# Substitutions in a nanobody against a PIN domain-containing protein

The target was a PIN domain-containing protein from Geobacteraceae: MKLWLLDADVIIKLLEIDVFDKLVDMHDLHVASTVVFEVKHYKRDGRKILVDFRAQYIDSGRVTETFATADEMQEVLKRLPPLRRQSIHAGETESLAVLVRQEELTICTFDSAAIKTLPFLDVTERAVSAERLLRTSGLTLSPGYKLDPRLSEEYFKSNIEQGLREFVYSHSG

The starting nanobody, numbered sequentially along its chain, was: QVQLVESGGGLVQPGRSLRLSCAASGYSISSSLVAWYRQAPGKQRELVASILSSGLAAYADSVKGRFTISRDNGKNTVYLQMNSLKPEDTAVYYCNVALYDYWGQGTQVTVSS

In silico complex, binder last:
């Protein structure tokens, strides 16, 4: 069983399509402490649904909260080129710091800025698209459903390729 | 314990080809980004090509279209196929596993008439 590290936007999208609780029951899910703060609501059928993520998932022990120190987050930022440093937010930075520290974790994110940092942190092989996470969990959407393009494997691979190109460029003479 | 051994270098004429190998032992490279670097006399070491376990690769502009990086999952080995070699490609070539500071001893490539 893999240890999955999810970011806030992925969690919100999984709540919107009503699969998040199934994943909670199937897997050992982890979130960075900053991410817990960021999951406040989602939309379903045009309605805003409020979420108390801490009470519903963390305090109940259904999802594991993880932390990174300020020093660990700073070490992540130091490994990134200036433009990548400027483009990632606190929640993404904490999640990446936890990922670097804990070798058993696999991150699931669709934030293009975060995905592009992965080669600089040598963690590209421990990242997965939401589409891949659902498929490996045996959860496939009905053939008529349009998955948000940012959750797709194609979107994920495209951003990985761009991140790898940037990594090579920044280390080429 | 962990060893990276480069091979396949040599003296060749411009326009010819060489294939470098990087064999790892004591460590599985199957989940790591692996890269080829080179260092010419008096210059800094520079990245030439990198490859993910998926086979997705990227190249420095100076070698794009001429060099191909590949990996063999069963042999714990990464390759650099170098075609249309130029005198400017003369260098010691090193493989590196980017997860850690593991480097081989290097293999010399000399392109000269």
């Amino acid at each position: 069983m893999k240890l999955w590290l999810l970011d806030a936007d992925v969690i919100i999208k999984l709540l919107e399509i009503d699969v998040f609780d199934k994943l909670v029951d199937m897997h050992d899910l982890h979130v960075a402490s900053t991410v817990v703060f960021e999951v406040k609501h989602y939309k379903r059928d045009g309605r805003k649904i409020l979420v108390d993520f801490r009470a519903q998932y963390i305090d109940s022990g259904r999802v594991t909260e993880t932390f990174a120190t300020a020093d660990e987050m700073q070490e992540v930022l130091k490994r990134l080129p200036p433009l990548r440093r400027q483009s990632i937010h606190a929640g993404e930075t904490e999640s990446l710091a936890v990922l670097v520290r804990q070798e058993e974790l696999t991150i699931c994110t669709f934030d293009s800025a975060a995905i592009k940092t992965l080669p600089f942190l040598d963690v590209t092989e421990r990242a997965v698209s939401a589409e891949r996470l659902l498929r490996t969990s045996g959860l496939t959407l009905s053939p008529g459903y349009k998955l948000d393009p940012r959750l797709s494997e194609e979107y994920f691979k495209s951003n990985i390729e761009q991140g790898l190109r940037e990594f090579v460029y920044s280390h080429s003479g | 314990q962990v060893q990276l051994v480069e091979s396949g270098g040599g003296l060749v004429q411009p326009g010819r080809s060489l294939r470098l190998s990087c064999a790892a032992s004591g460590y599985s490279i199957s989940s790591s980004l692996v890269a080829w670097y080179r260092q010419a006399p008096g210059k800094q070491r520079e990245l030439v090509a990198s490859i993910l376990s998926s086979g997705l690769a990227a190249y420095a502009d100076s070698v794009k279209g001429r060099f191909t990086i590949s990996r063999d999952n069963g042999k714990n080995t990464v390759y650099l196929q170098m075609n249309s070699l130029k005198p400017e490609d003369t260098a010691v070539y090193y493989c590196n596993v980017a997860l850690y500071d593991y480097w081989g001893q290097g293999t010399q490539v000399t392109v000269s008439s």

All structures and outcomes here were computed predictions rather than laboratory measurements.

## Round 1: S32R

Judged against the starting design, S32R conferred greatly improved predicted binding. In CDR1, Ser32 had only grazed target Glu125, whereas the long, positively charged arginine formed a salt bridge with target Asp122, the likely source of the gain. Binder Ser31 also settled against Glu125, while binder Ser53 lost its backbone hydrogen bond to that residue. The variant became the working design.

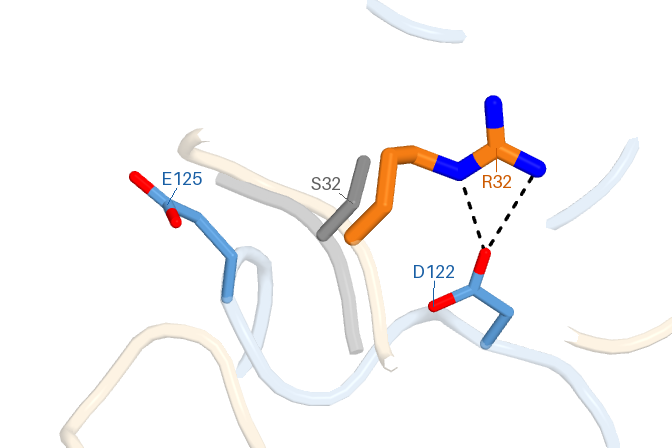
S32R near target Asp122 and Glu125, with the old side chain gray, the new one orange and target residues blue. The close-ups each come from a single predicted structure, whose polar contacts are dashed; the text follows the consensus of the predictions, so the two can differ.

## Round 2: L33N and S53R

The L33N and S53R variant lost much of its predicted affinity and was discarded. Leu33 in CDR1 had rested on target Pro119 and Phe167, its backbone hydrogen-bonded to Asp122, while Ser53 in CDR2 had bonded to target Glu125. No reliable pose emerged, so neither substitution could be singled out.

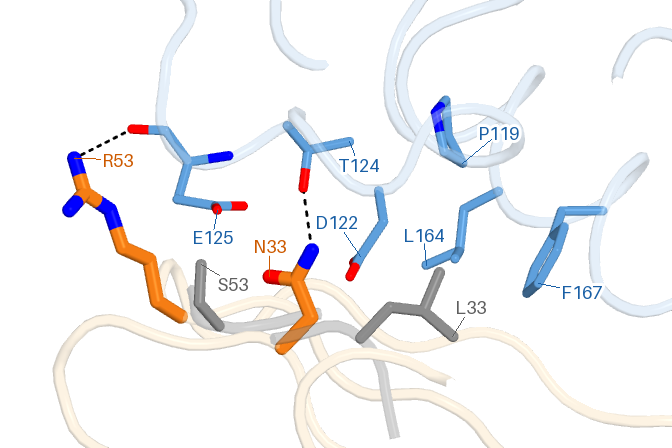
L33N and S53R with target Pro119, Asp122, Glu125 and Phe167.

## Round 3: R32Q

As a result of R32Q, predicted affinity fell sharply, so Arg32 stayed. Neutral glutamine only brushed target Glu125. The salt bridge to Asp122 vanished, as did binder Leu33's contacts with target Pro119 and Asp122. A long polar side chain apparently could not stand in for the charge.

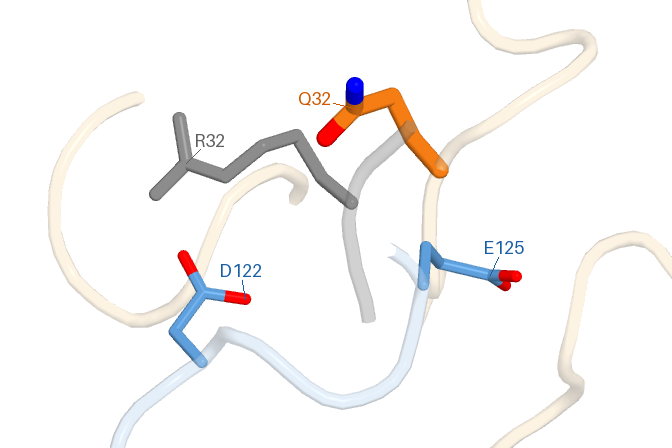
R32Q with target Asp122 and Glu125.

## Round 4: L33Y and L99A

Introducing L33Y and L99A gave much looser modelled binding, and both were dropped. Binder Tyr33 traded leucine's contacts for packing on target Leu164 and a backbone hydrogen bond to Glu125, and binder Arg32 lost its salt bridge. In CDR3, Leu99 had skimmed target Arg79, Phe120, Leu121 and Asp122; alanine kept only a faint touch on Asp122.

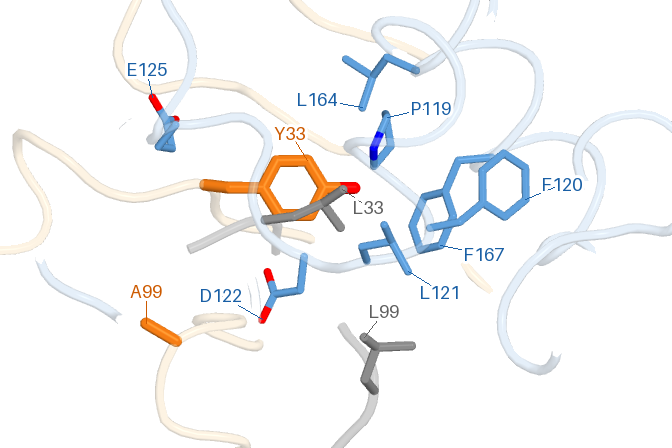
L33Y and L99A with target Phe120, Asp122, Glu125, Leu164 and Phe167.

## Round 5: L99M

For predicted binding, L99M was inconsequential. Flexible methionine found no lasting contact with the target, which suggested that leucine's light touches had contributed little. The working design kept Leu99.

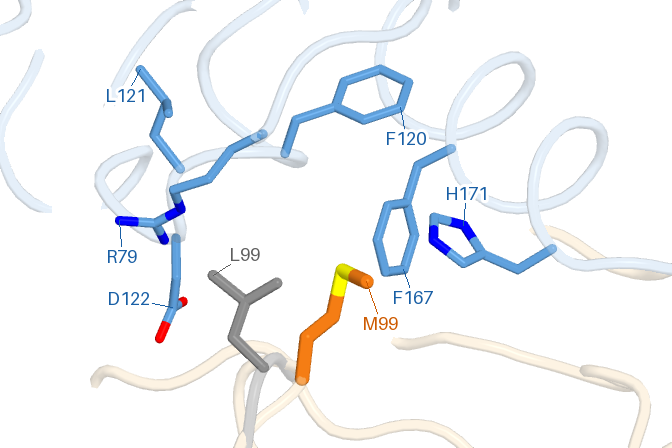
L99M with target Arg79, Phe120, Leu121 and Asp122.

## Round 6: L33Y

With L33Y alone, predicted affinity was greatly diminished versus the working design. Tyrosine again left target Pro119, Phe167 and Asp122 for Leu164 and Glu125, and the salt bridge from binder Arg32 again broke. The ring was probably too bulky for leucine's place, and it sufficed to explain the loss in round 4. Leu33 was retained.

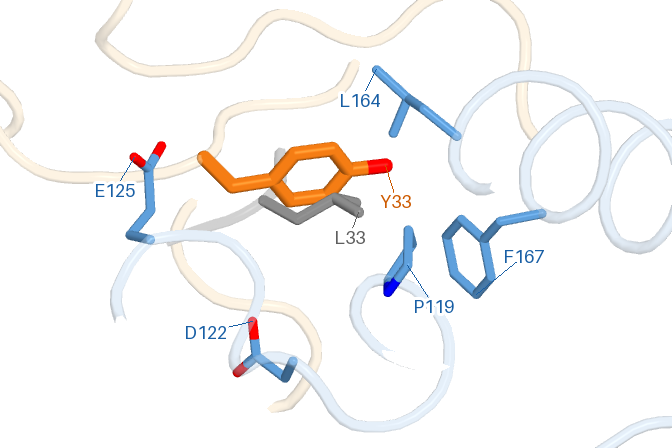
L33Y with target Pro119, Asp122, Glu125, Leu164 and Phe167.

## Round 7: S53P

Judged against the working design, S53P conferred improved predicted binding and was carried forward. Binder Ser53 had hydrogen-bonded to target Glu125; proline packed against it instead. Because proline restricts the backbone, it may have steadied CDR2 enough to outweigh the missing bond.

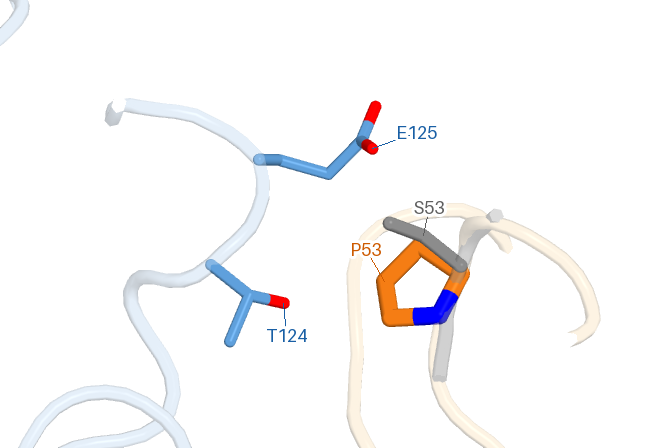
S53P with target Thr124 and Glu125.

## Round 8: L52E

The L52E variant suffered a large loss of predicted affinity and was set aside. Leu52 in CDR2 had lain against target Thr124 and Leu164, and with glutamate the complex could not be placed reliably. A negative charge plausibly suited neither this nonpolar contact nor the acidic target residues nearby.

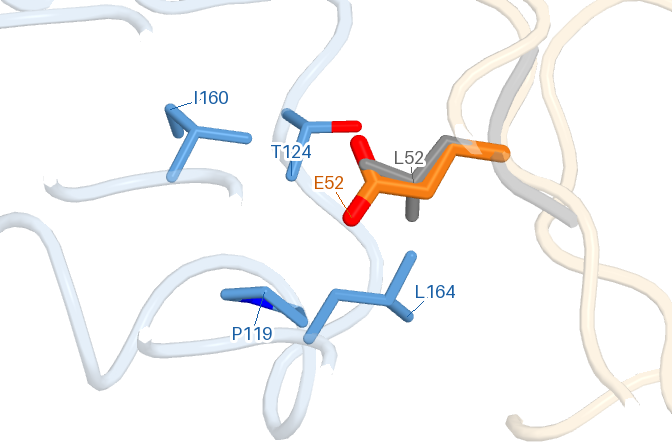
L52E, overlaid on the earlier pose, with target Thr124 and Leu164.

## Round 9: L99I

As a result of L99I, predicted affinity was neither gained nor lost. Binder Leu99 had by now only grazed target Arg79, whereas isoleucine packed on Arg79 and Asp122. Closer contact with these charged residues brought no evident benefit, and the working design was unchanged.

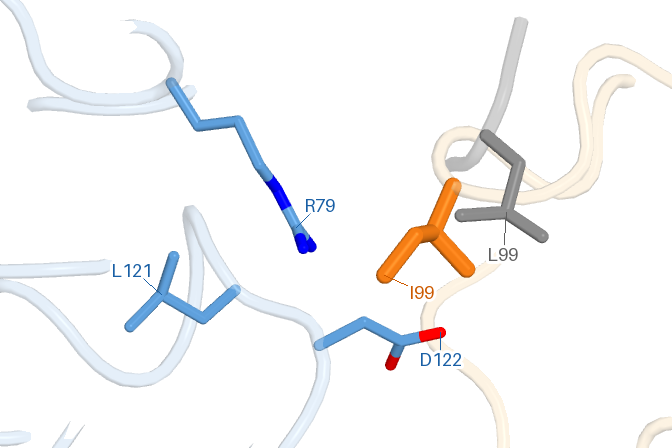
L99I with target Arg79, Leu121 and Asp122.

## Round 10: A98G and L99I

Introducing A98G and L99I gave tighter modelled binding, and both entered the working design. In CDR3, Ala98 had made no lasting contact, and glycine only brushed target Asp122. Binder Ile99, however, now packed on target Phe120, Asp122 and Phe167, in place of leucine's slight touch on Arg79. Since L99I alone had been neutral, glycine probably let the loop bring isoleucine onto the aromatic rings, though A98G was never tried separately.

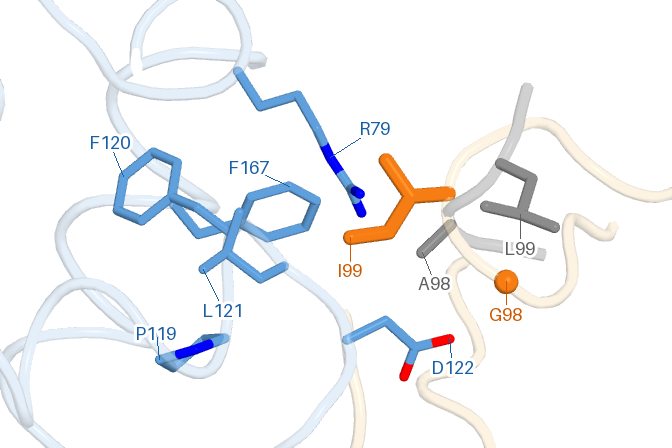
A98G and L99I with target Phe120, Asp122 and Phe167.

## Round 11: S50Y and P53R

For predicted binding, S50Y with P53R was very harmful, and neither was kept. In CDR2, Ser50 had lightly touched target Leu164, Phe167 and Val168. Tyrosine packed on Leu164 and Val168, while Arg53 replaced proline's packing on target Glu125 with a backbone hydrogen bond. The pose shifted, perhaps to accommodate the added bulk. Binder Tyr37 gained contacts, but binder Leu33 lost its bond to target Asp122 and binder Leu47 left Phe167.

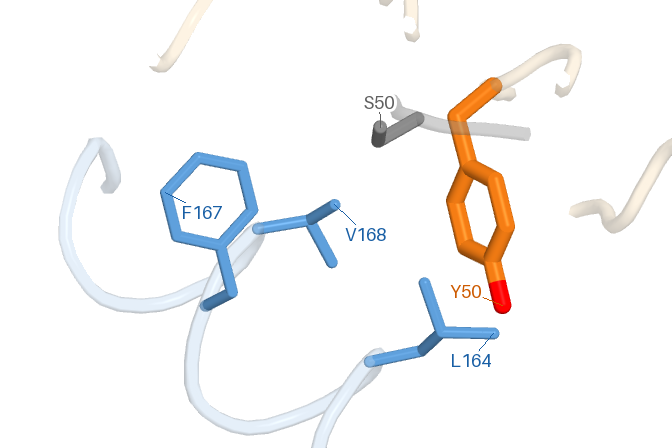
S50Y with target Leu164, Phe167 and Val168.

## Round 12: L33W and P53L

With L33W and P53L, predicted affinity dropped far below that of the working design, which stood. No dependable pose preserved binder Leu33's contacts with target Asp122 and Phe167, or binder Pro53's with Glu125. Tryptophan may have crowded the site as tyrosine seemed to, but losing proline could also have mattered.

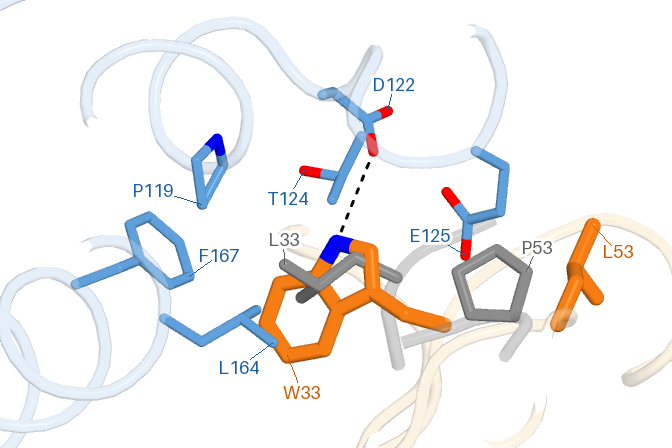
L33W and P53L with target Asp122, Glu125 and Phe167.

## Round 13: S54F and Y59P

Judged against the working design, S54F with Y59P conferred greatly diminished predicted binding and was rejected. In CDR2, Ser54 had only skimmed target Glu125, and Tyr59 target Val168. Such slight contacts did not explain why the variant lacked a credible pose; proline may have distorted the binder's backbone.

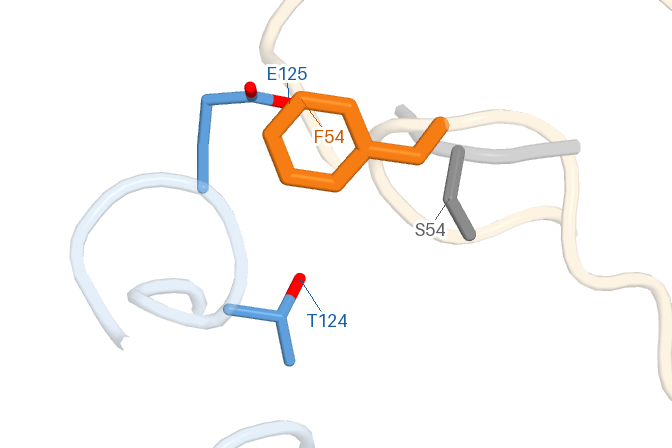
S54F, overlaid on the earlier pose, with target Thr124 and Glu125.

## Round 14: L33V and S50N

The L33V and S50N variant lost a great deal of predicted affinity and was not adopted. The binder took a different pose, in which neither new residue held contact with the target. Valine may have been too short to reach target Phe167, or asparagine ill-suited beside target Leu164 and Val168.

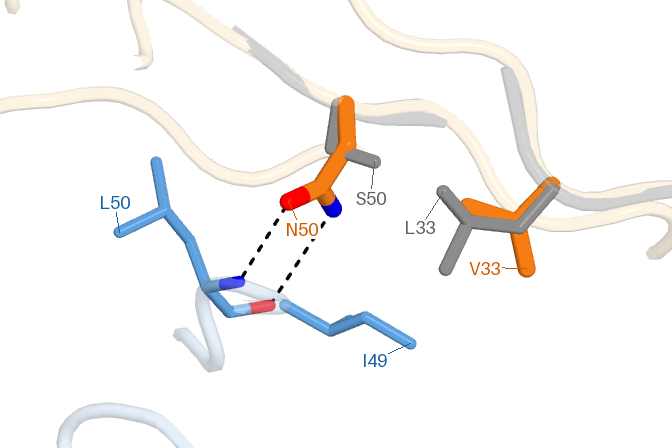
L33V and S50N, with the old binder overlaid on the new pose, near target Ile49 and Leu50.

## Round 15: A58R

As a result of A58R, much predicted affinity was lost, and Ala58 stayed. This small CDR2 residue had nestled against Leu164, Arg165 and Val168 on a target helix. Arginine yielded no trustworthy pose, probably because it lacked room and brought a positive charge beside Arg165.

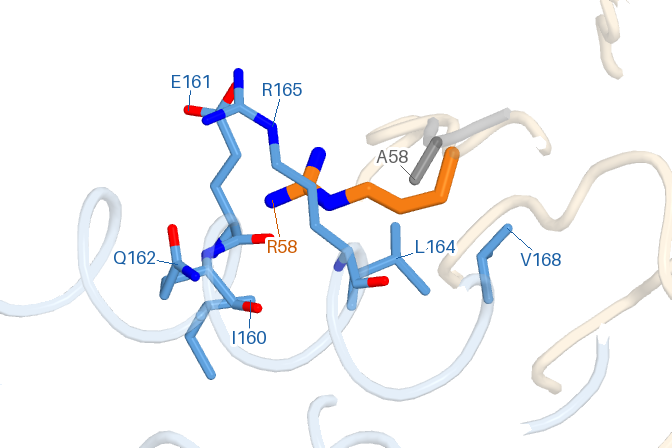
A58R, overlaid on the earlier pose, with target Leu164, Arg165 and Val168.

## The final design and the target's preferences

The best design came from round 10, carried S32R, S53P, A98G and L99I, and was predicted to bind far better than the start: QVQLVESGGGLVQPGRSLRLSCAASGYSISSRLVAWYRQAPGKQRELVASILPSGLAAYADSVKGRFTISRDNGKNTVYLQMNSLKPEDTAVYYCNVGIYDYWGQGTQVTVSS

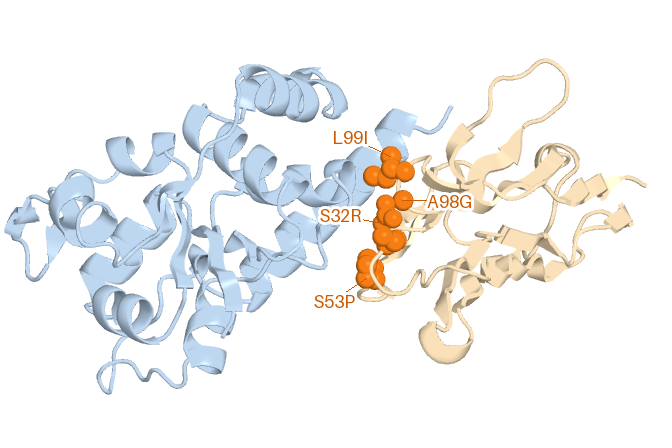
The final complex, with the target pale blue, the binder pale orange and side chains differing from the start as orange spheres.

Beside the target's acidic loop residues, the predictions favored arginine at binder position 32 to pair with Asp122, and proline at 53 against Glu125. Along the target's helical surface they favored fitted nonpolar side chains: Leu33 on Phe167, Leu52 on Leu164, small Ala58 beside Arg165, and Ile99, accompanied by Gly98, on Phe120 and Phe167.

Other binder contacts were never varied. Framework Glu46 and Leu47 held the target's C-terminal stretch through packing and hydrogen bonds to its backbone, Leu56 rested on target Ile160 and Glu161, and Tyr100 hydrogen-bonded to target His171.

The predictions disfavored removing the charge at binder position 32, or placing tyrosine at 33, glutamate at 52 or arginine at 58. Larger residues at 50, 53 and 54, proline at 59 and other replacements at 33 fared poorly too, though only in paired substitutions. Overall, the models favored one well-placed salt bridge beside snug nonpolar packing, without added bulk that disturbed either.